# Editing a nanobody against a DUF2325 domain-containing protein

The target is a DUF2325 domain-containing protein from Myxococcota.

Target sequence: MRITWIGGLDRNQAQLERMALQAGHHLEFHTGNTGGRGAAELRAAIERADLVIVLTDVNSHGGVLLAKKLCQKLGRAAFMARRCGASRFQQLLDALAQRESRYLATG

Starting nanobody, numbered sequentially rather than by an antibody scheme: EVQLVESGGGVVQPGRSLRLSCAASGFTLSNFLMHWVRQAPGKGLEWIGNIYGYGRTNYNPSLKSLVTISRDDSTNTLYLQMNSLRAEDTAIYYCARVDSLFRREPSAYWGKGTLVTVSS

The two are predicted to dock like this:
């Protein structure tokens, strides 16, 4: 899946990208800043996404609101998250894997 | 092009062990979550387990003592080791990679399956 991560600090991005890749996902980042080209870039990243993660604790207030509006408008699944570091992201990836197992067992 | 090809199925006696293979092409196995699934005659799909790209495994609790999933990255091949086989383990066995769950209709890449028959 393509996952767009909105907000947070960039110091952990390489680790989060590797974690997603090893679980079969592609992770993109957007800061949540909507100034200048930020809003257009945010819209494009959400348009590409299968799933959007919106950090609510390390994000601009405008970024959170615009991301929620765009996900609703574009029919994208959005996950609102707080305190989402590597450990919590692994928990999210595990939850996605459990959803895959339930999907594969329908029949 | 993504392809999955299972092999190693056949007729085995109860109590024996069997190792199934899934040869992958068009992608690197260690970059994806891979699953084993089976379908017994007249029954639905049963999830067996999975393996992460970094090697962590998870199993269906009802099968956990009987199965082991492993991977050989040099040959891009996924394995299912099954022990103490019983008649109820008779099924077509598939490897699978889920493609999408959310944005569009859920989809996965499947192999053709390999038939395992446990019979005396």
């Amino acid at each position: 899946m393509r996952i767009t991560w909105i907000g947070g600090l960039d110091r952990n991005q390489a680790q989060l990208e590797r974690m997603a890749l090893q679980a079969g996902h592609h992770l993109e980042f957007h800061t949540g800043n909507t100034g200048g080209r930020g809003a257009a870039e945010l819209r494009a990243a959400i348009e590409r996404a299968d799933l959007v993660i919106v950090l609510t604790d390390v994000n601009s207030h405008g970024g959170v609101l615009l991301a929620k509006k765009l996900c609703q408008k574009l029919g994208r699944a959005a996950f609102m998250a707080r305190r989402c570091g590597a450990s919590r992201f692994q928990q999210l990836l595990d939850a996605l894997a459990q959803r895959e197992s339930r999907y594969l067992a329908t029949g | 092009e993504v392809q999955l090809v299972e092999s190693g199925g056949g007729v085995v006696q109860p109590g024996r062990s069997l190792r199934l293979s899934c040869a992958a092409s068009g992608f690197t196995l260690s970059n994806f979550l891979m699953h084993w699934v089976r379908q017994a005659p007249g029954k639905g799909l049963e999830w067996i387990g999975n393996i992460y790209g970094y090697g962590r495994t998870n199993y269906n609790p009802s099968l956990k003592s009987l199965v082991t999933i492993s991977r050989d990255d040099s040959t891009n091949t996924l394995y299912l080791q099954m022990n103490s086989l019983r008649a109820e383990d008779t099924a077509i066995y598939y490897c699978a990679r889920v493609d999408s769950l959310f944005r569009r209709e859920p989809s996965a890449y499947w192999g053709k399956g390999t038939l395992v028959t446990v019979s005396s």

All structures and binding changes described here are computed predictions, not experimental observations.

## L33I/Y52W

With L33I/Y52W, predicted affinity rises. In binder CDR2, Tyr52 lies against target Ala23 and hydrogen-bonds to Asp94; tryptophan gives up that bond but covers Ala23, Leu93, Asp94 and Ala97. In CDR1, residue 33 shifts from target Ala97 to Ala23. The broader ring plausibly buries more nonpolar helix surface, though this variant cannot separate the edits. Both enter the working design.

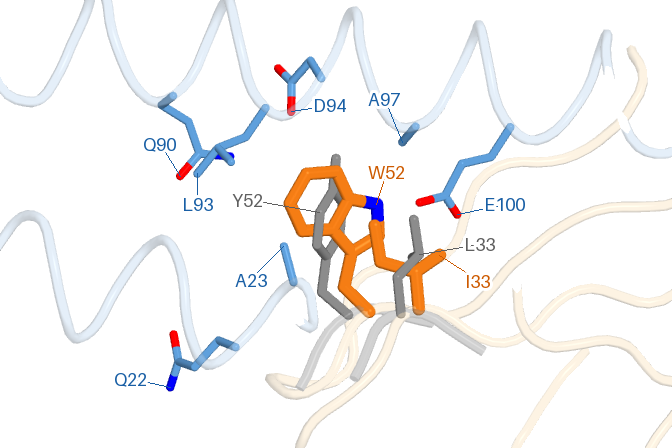
Y52W and L33I near target Ala23, Leu93, Asp94 and Ala97, with old side chains gray, new ones orange and target residues blue. Throughout, dashed lines are the polar contacts of just the one model drawn; the text goes by what most predictions agree on, which may be fewer bonds.

## V98L/S100F

V98L/S100F ranks far lower than the working design. In CDR3, Val98 sits against target Glu100 and Leu104, while binder Ser100 has no lasting contact. The variant cannot be placed reliably on the target. Both edits add bulk, so either might crowd the loop.

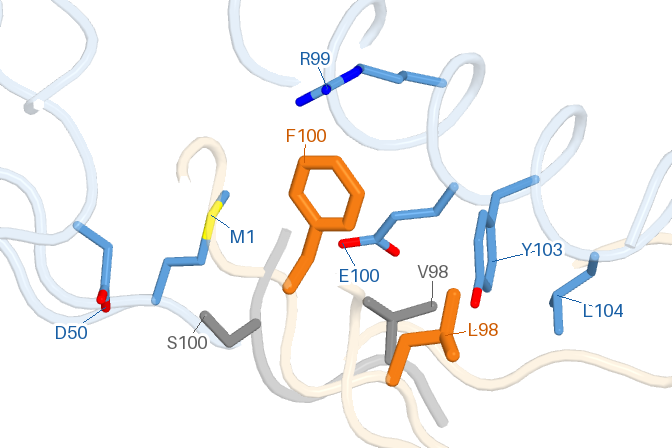
V98L and S100F near target Arg99, Glu100, Tyr103 and Leu104.

## Y54R/A108T

Predicted affinity falls sharply with Y54R/A108T. Binder Tyr54 rests on target Gln22, and binder Ala108 only grazes target Tyr103 and Leu104. No dependable complex emerges, leaving it unclear whether the new charge in CDR2 or the branched threonine in CDR3 is responsible.

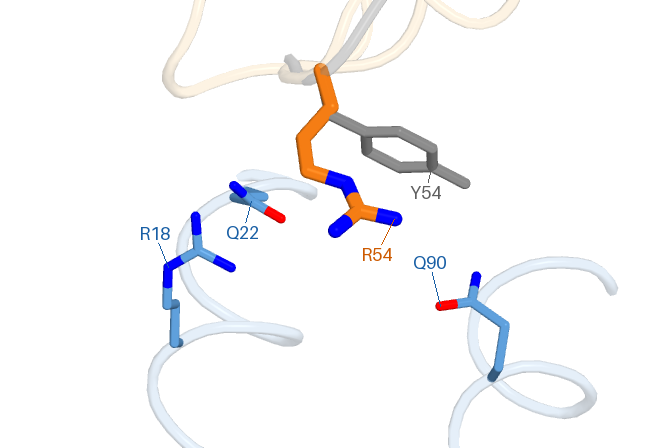
Y54R laid onto the working design's pose, near target Arg18, Gln22 and Gln90.

## A96I

A96I is computed to be unfavorable. Isoleucine still touches target Leu104, but framework Leu45 moves from target Ala105 to Leu104, and CDR3 loses hydrogen bonds to target Glu47 and Tyr103. The space around Leu104 seems already filled, so a larger side chain may displace its neighbors.

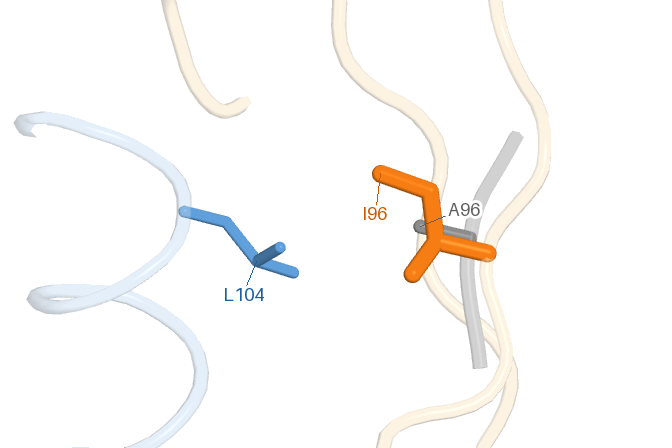
A96I beside target Leu104.

## V98E

V98E gives a far poorer predicted binder, with no well-defined binding mode. The binder's valine touches target Glu100 and Leu104. A carboxylate here would probably repel the former and be partly buried against the latter, both costly for a charged group.

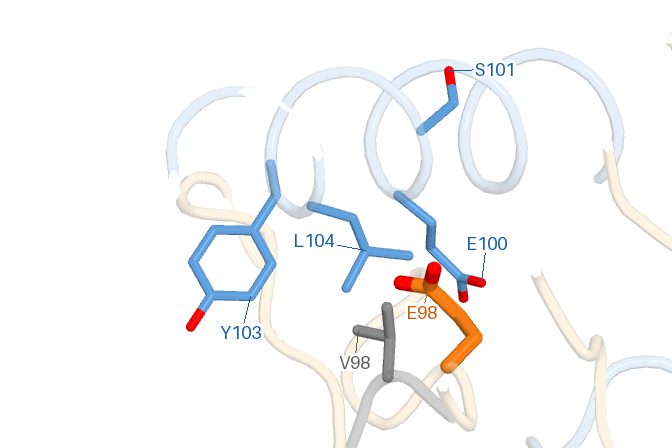
V98E laid onto the working design's pose, near target Glu100 and Leu104.

## R56Y/L101G

The R56Y/L101G variant ranks far lower. Binder Arg56 forms a salt bridge with target Asp94, and binder Leu101 lies across target Arg99, Glu100 and Tyr103. Tyrosine removes the charge, while glycine removes the side chain and may loosen CDR3. Either could explain why the variant finds no settled position.

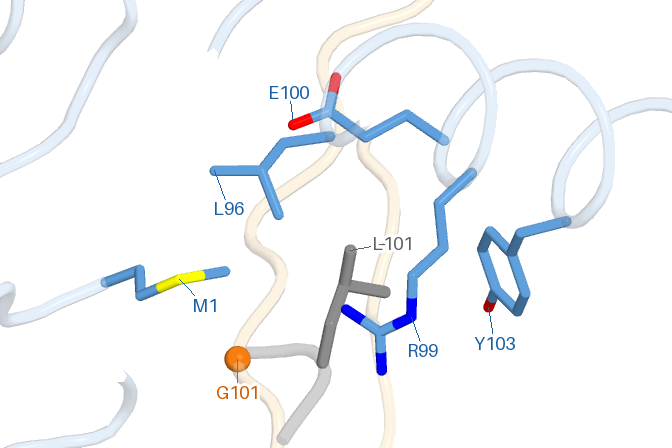
L101G near target Leu96, Arg99, Glu100 and Tyr103.

## F102S/A108G

F102S/A108G is computed to be strongly unfavorable, and its placement is uncertain. Binder Phe102 nestles among target Met1, Ala77, Leu96 and Arg99, a largely nonpolar patch that serine could hardly fill. That looks more costly than trimming the peripheral binder Ala108, but neither edit is tested alone.

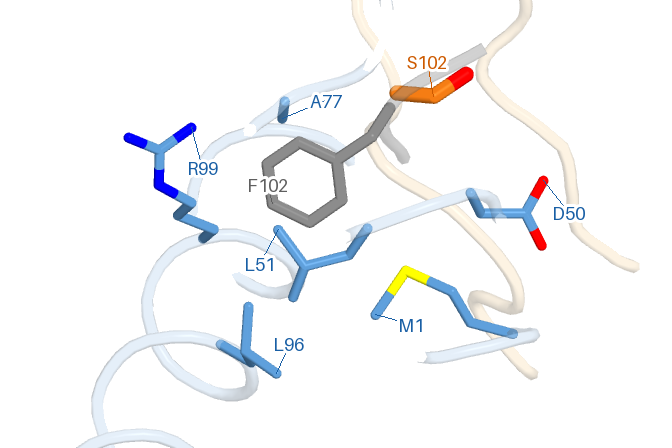
F102S laid onto the working design's pose, near target Met1, Leu51, Ala77 and Leu96.

## T28P/R104P

T28P/R104P ranks higher and becomes the working design. Neither binder position touches the target consistently, before or after. Elsewhere, binder Leu101 trades target Tyr103 for Leu96, and binder Arg103 loses its hydrogen bond to the backbone of target Glu47. These contacts do not explain the gain; one or both prolines may stiffen a loop in a useful shape.

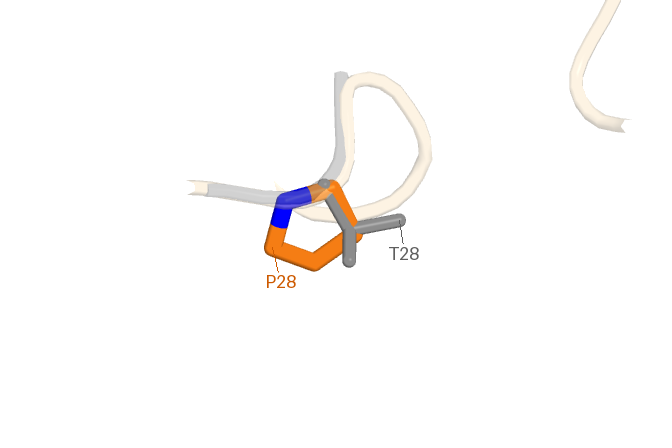
T28P, with no target residue close enough to draw.

## P106I

With P106I, predicted affinity falls steeply. Binder Pro106 lies against target Tyr103 and makes a backbone hydrogen bond to it. Isoleucine is also nonpolar, yet yields no reliable complex, suggesting that proline's ring shape or backbone restraint is what matters.

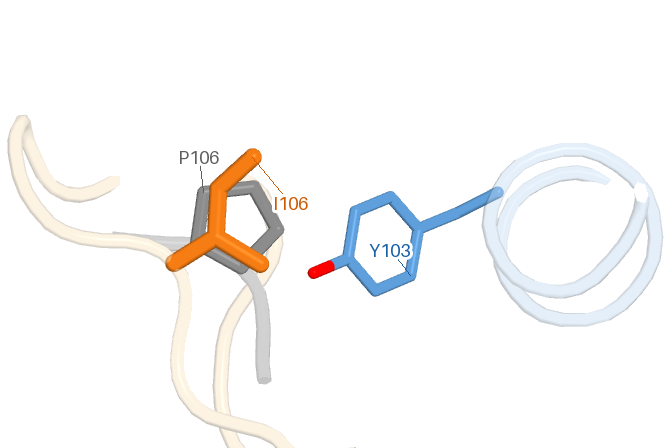
P106I beside target Tyr103.

## N31S/V98Y

N31S/V98Y is a much poorer predicted binder, without a trustworthy pose. Binder Asn31 touches target Leu21 and hydrogen-bonds to Gly24 through the main chain, a bond serine could in principle keep. Tyrosine may be too large for the valine's place against target Glu100 and Leu104, consistent with the earlier edits at binder position 98.

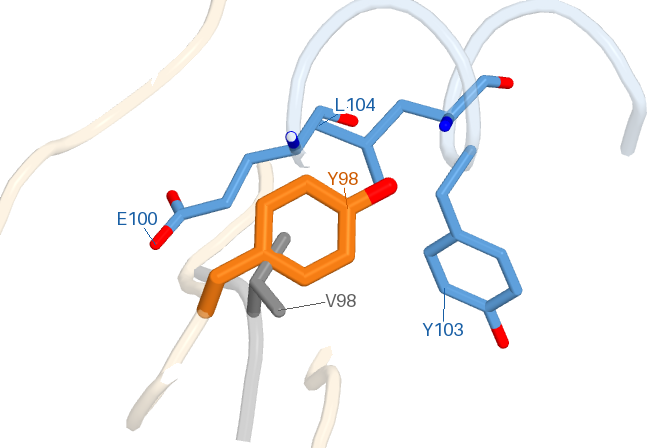
V98Y laid onto the working design's pose, near target Glu100, Tyr103 and Leu104.

## F102P/P106I

F102P/P106I ranks far lower. It removes both the phenyl ring lying among target Met1, Leu51, Ala77, Leu96 and Arg99 and the proline facing Tyr103, and no clear arrangement results. Since P106I alone is already very unfavorable, this says little about F102P.

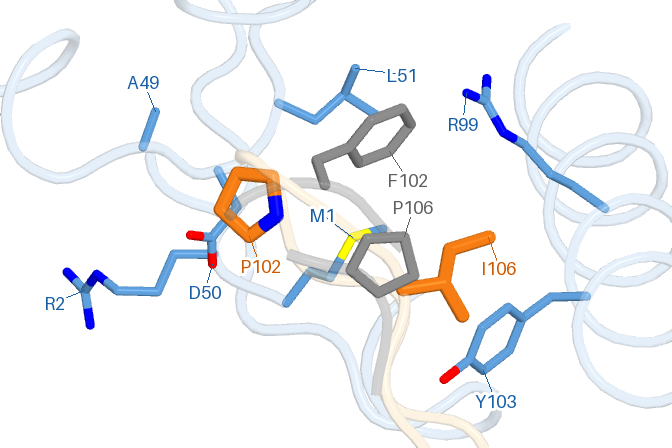
F102P and P106I laid onto the working design's pose, near target Met1, Leu51, Arg99 and Tyr103.

## H35E/P106I

H35E/P106I is computed to be very unfavorable, with the interface left undefined. Binder His35 hydrogen-bonds to target Glu100 and touches Leu104, so glutamate would probably set acid against acid. Again, P106I could account for the loss by itself.

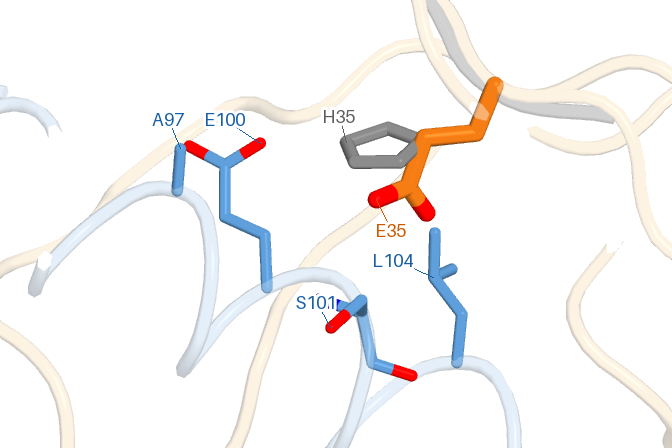
H35E laid onto the working design's pose, near target Glu100 and Leu104.

## R103L/A108G

Predicted affinity falls a long way with R103L/A108G. Binder Arg103 forms a salt bridge with target Asp50 while lying close to the like-charged Arg76. Leucine would remove both attraction and repulsion, and the variant has no convincing pose. The bridge may matter more, but A108G, present in another poor variant, is also a suspect.

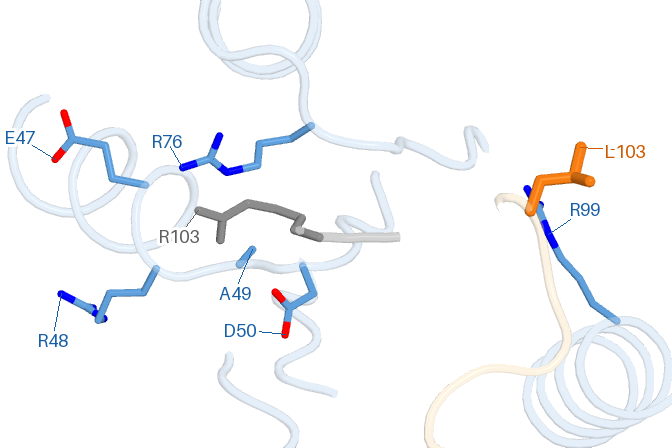
R103L laid onto the working design's pose, near target Glu47, Asp50 and Arg76.

## Y54N

Y54N gives a better predicted binder and is carried forward. Asparagine rests on target Gln22 just as tyrosine does, so the contacts offer no clear reason. A small neutral amide may suit this polar neighbor better than a bulky ring or the arginine tried earlier.

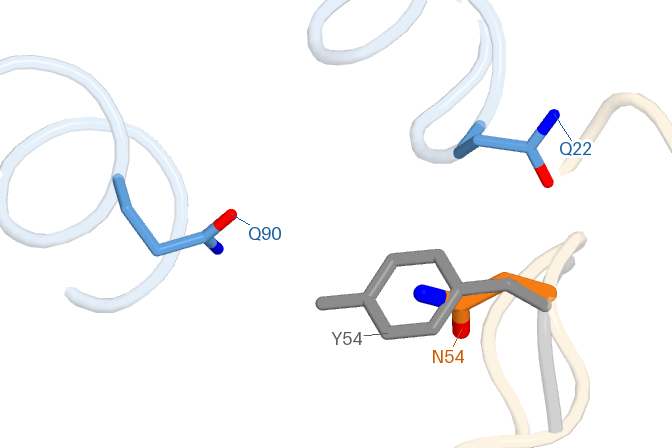
Y54N near target Gln22 and Gln90.

## I33L

The reversion I33L leaves predicted affinity essentially unchanged, and the working design keeps Ile33. Either isomer touches target Ala23 and Ala97, and with leucine, binder Trp52 also reaches target Gln22. The tie suggests that Y52W supplies most of the gain from L33I/Y52W.

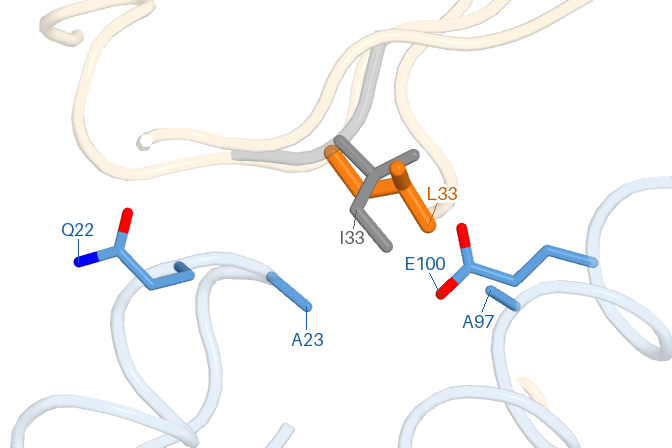
I33L near target Ala23 and Ala97.

## I33R

I33R ranks far lower. The arginine still touches target Ala97, and gains a hydrogen bond to the backbone of Ala23 and a salt bridge with Glu100, while binder Leu101 loses target Met1. The new polar bonds apparently do not repay the cost of fitting a long, charged side chain between alanines.

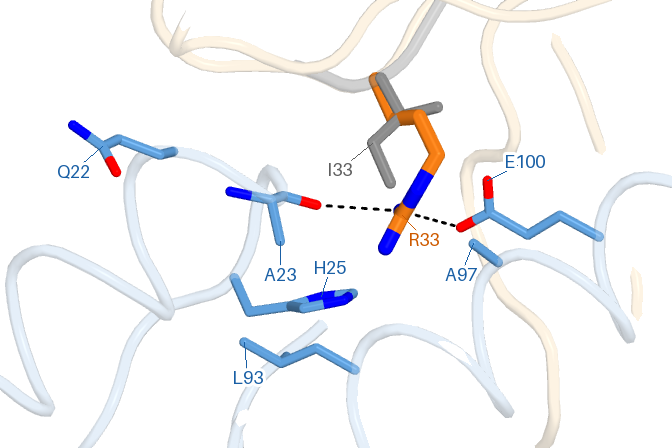
I33R near target Ala23, Ala97 and Glu100.

## H35N/A108L

H35N/A108L is computed to be strongly unfavorable. Asparagine may be too short to keep binder His35's contacts with target Glu100 and Leu104, and leucine may crowd target Tyr103 and Leu104, which the alanine only brushes. Without a credible pose or separate edits, the cause stays open.

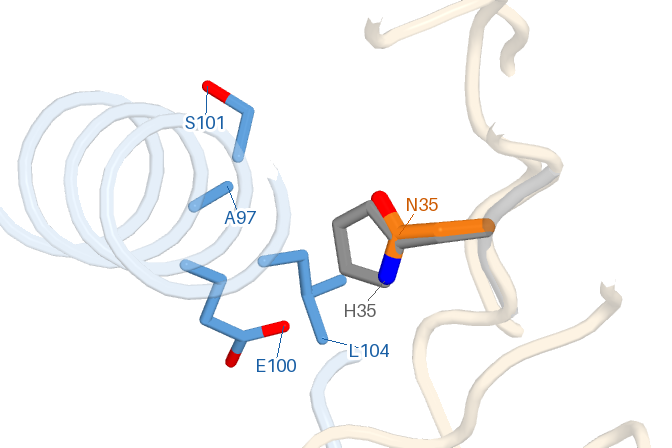
H35N laid onto the working design's pose, near target Glu100 and Leu104.

## T28P/L33I/Y52W/Y54N/R104P

The best design overall carries T28P/L33I/Y52W/Y54N/R104P. It ranks far higher than the starting nanobody, and its interface is predicted with confidence.

Final sequence: EVQLVESGGGVVQPGRSLRLSCAASGFPLSNFIMHWVRQAPGKGLEWIGNIWGNGRTNYNPSLKSLVTISRDDSTNTLYLQMNSLRAEDTAIYYCARVDSLFRPEPSAYWGKGTLVTVSS

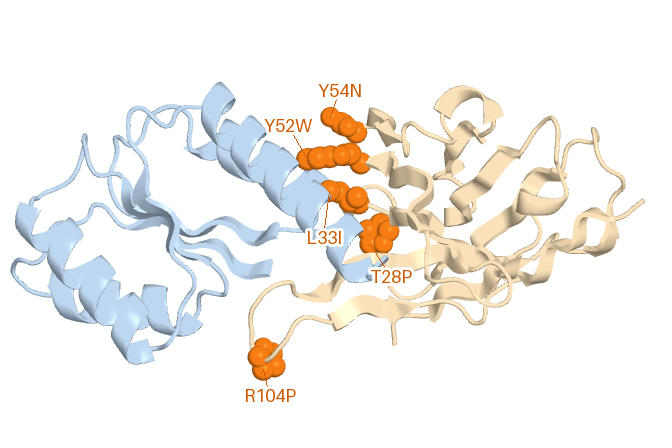
The final complex, with the target pale blue, the binder pale orange and side chains that differ from the start as orange spheres.

## What the predictions favor

The predictions favor closely fitted nonpolar side chains along the target helix from Leu93 to Leu104. At binder position 52, a broad aromatic ring covers target Ala23, Leu93 and Ala97, with isoleucine or leucine beside it at binder position 33. Binder Leu101 and Phe102 cover the patch around target Met1 and Leu96. Target Leu104, enclosed partly by framework residues, favors the compact binder residues Ala96 and Val98, and target Tyr103 favors binder Pro106.

Polar partners complete the modelled interface: binder His35, Arg56 and Arg103 meet target Glu100, Asp94 and Asp50, respectively. These look worth keeping, although they, like binder Leu101 and Phe102, are only ever changed alongside another edit. Asparagine is preferred at binder position 54, and prolines at 28 and 104 are favorable as a pair despite making no lasting contact.

The predictions argue against extra bulk at binder positions 96 and probably 98, arginine at 33, glutamate at 98, and giving up Pro106. At these snug sites, size and shape appear to count for more than an added hydrogen bond or salt bridge.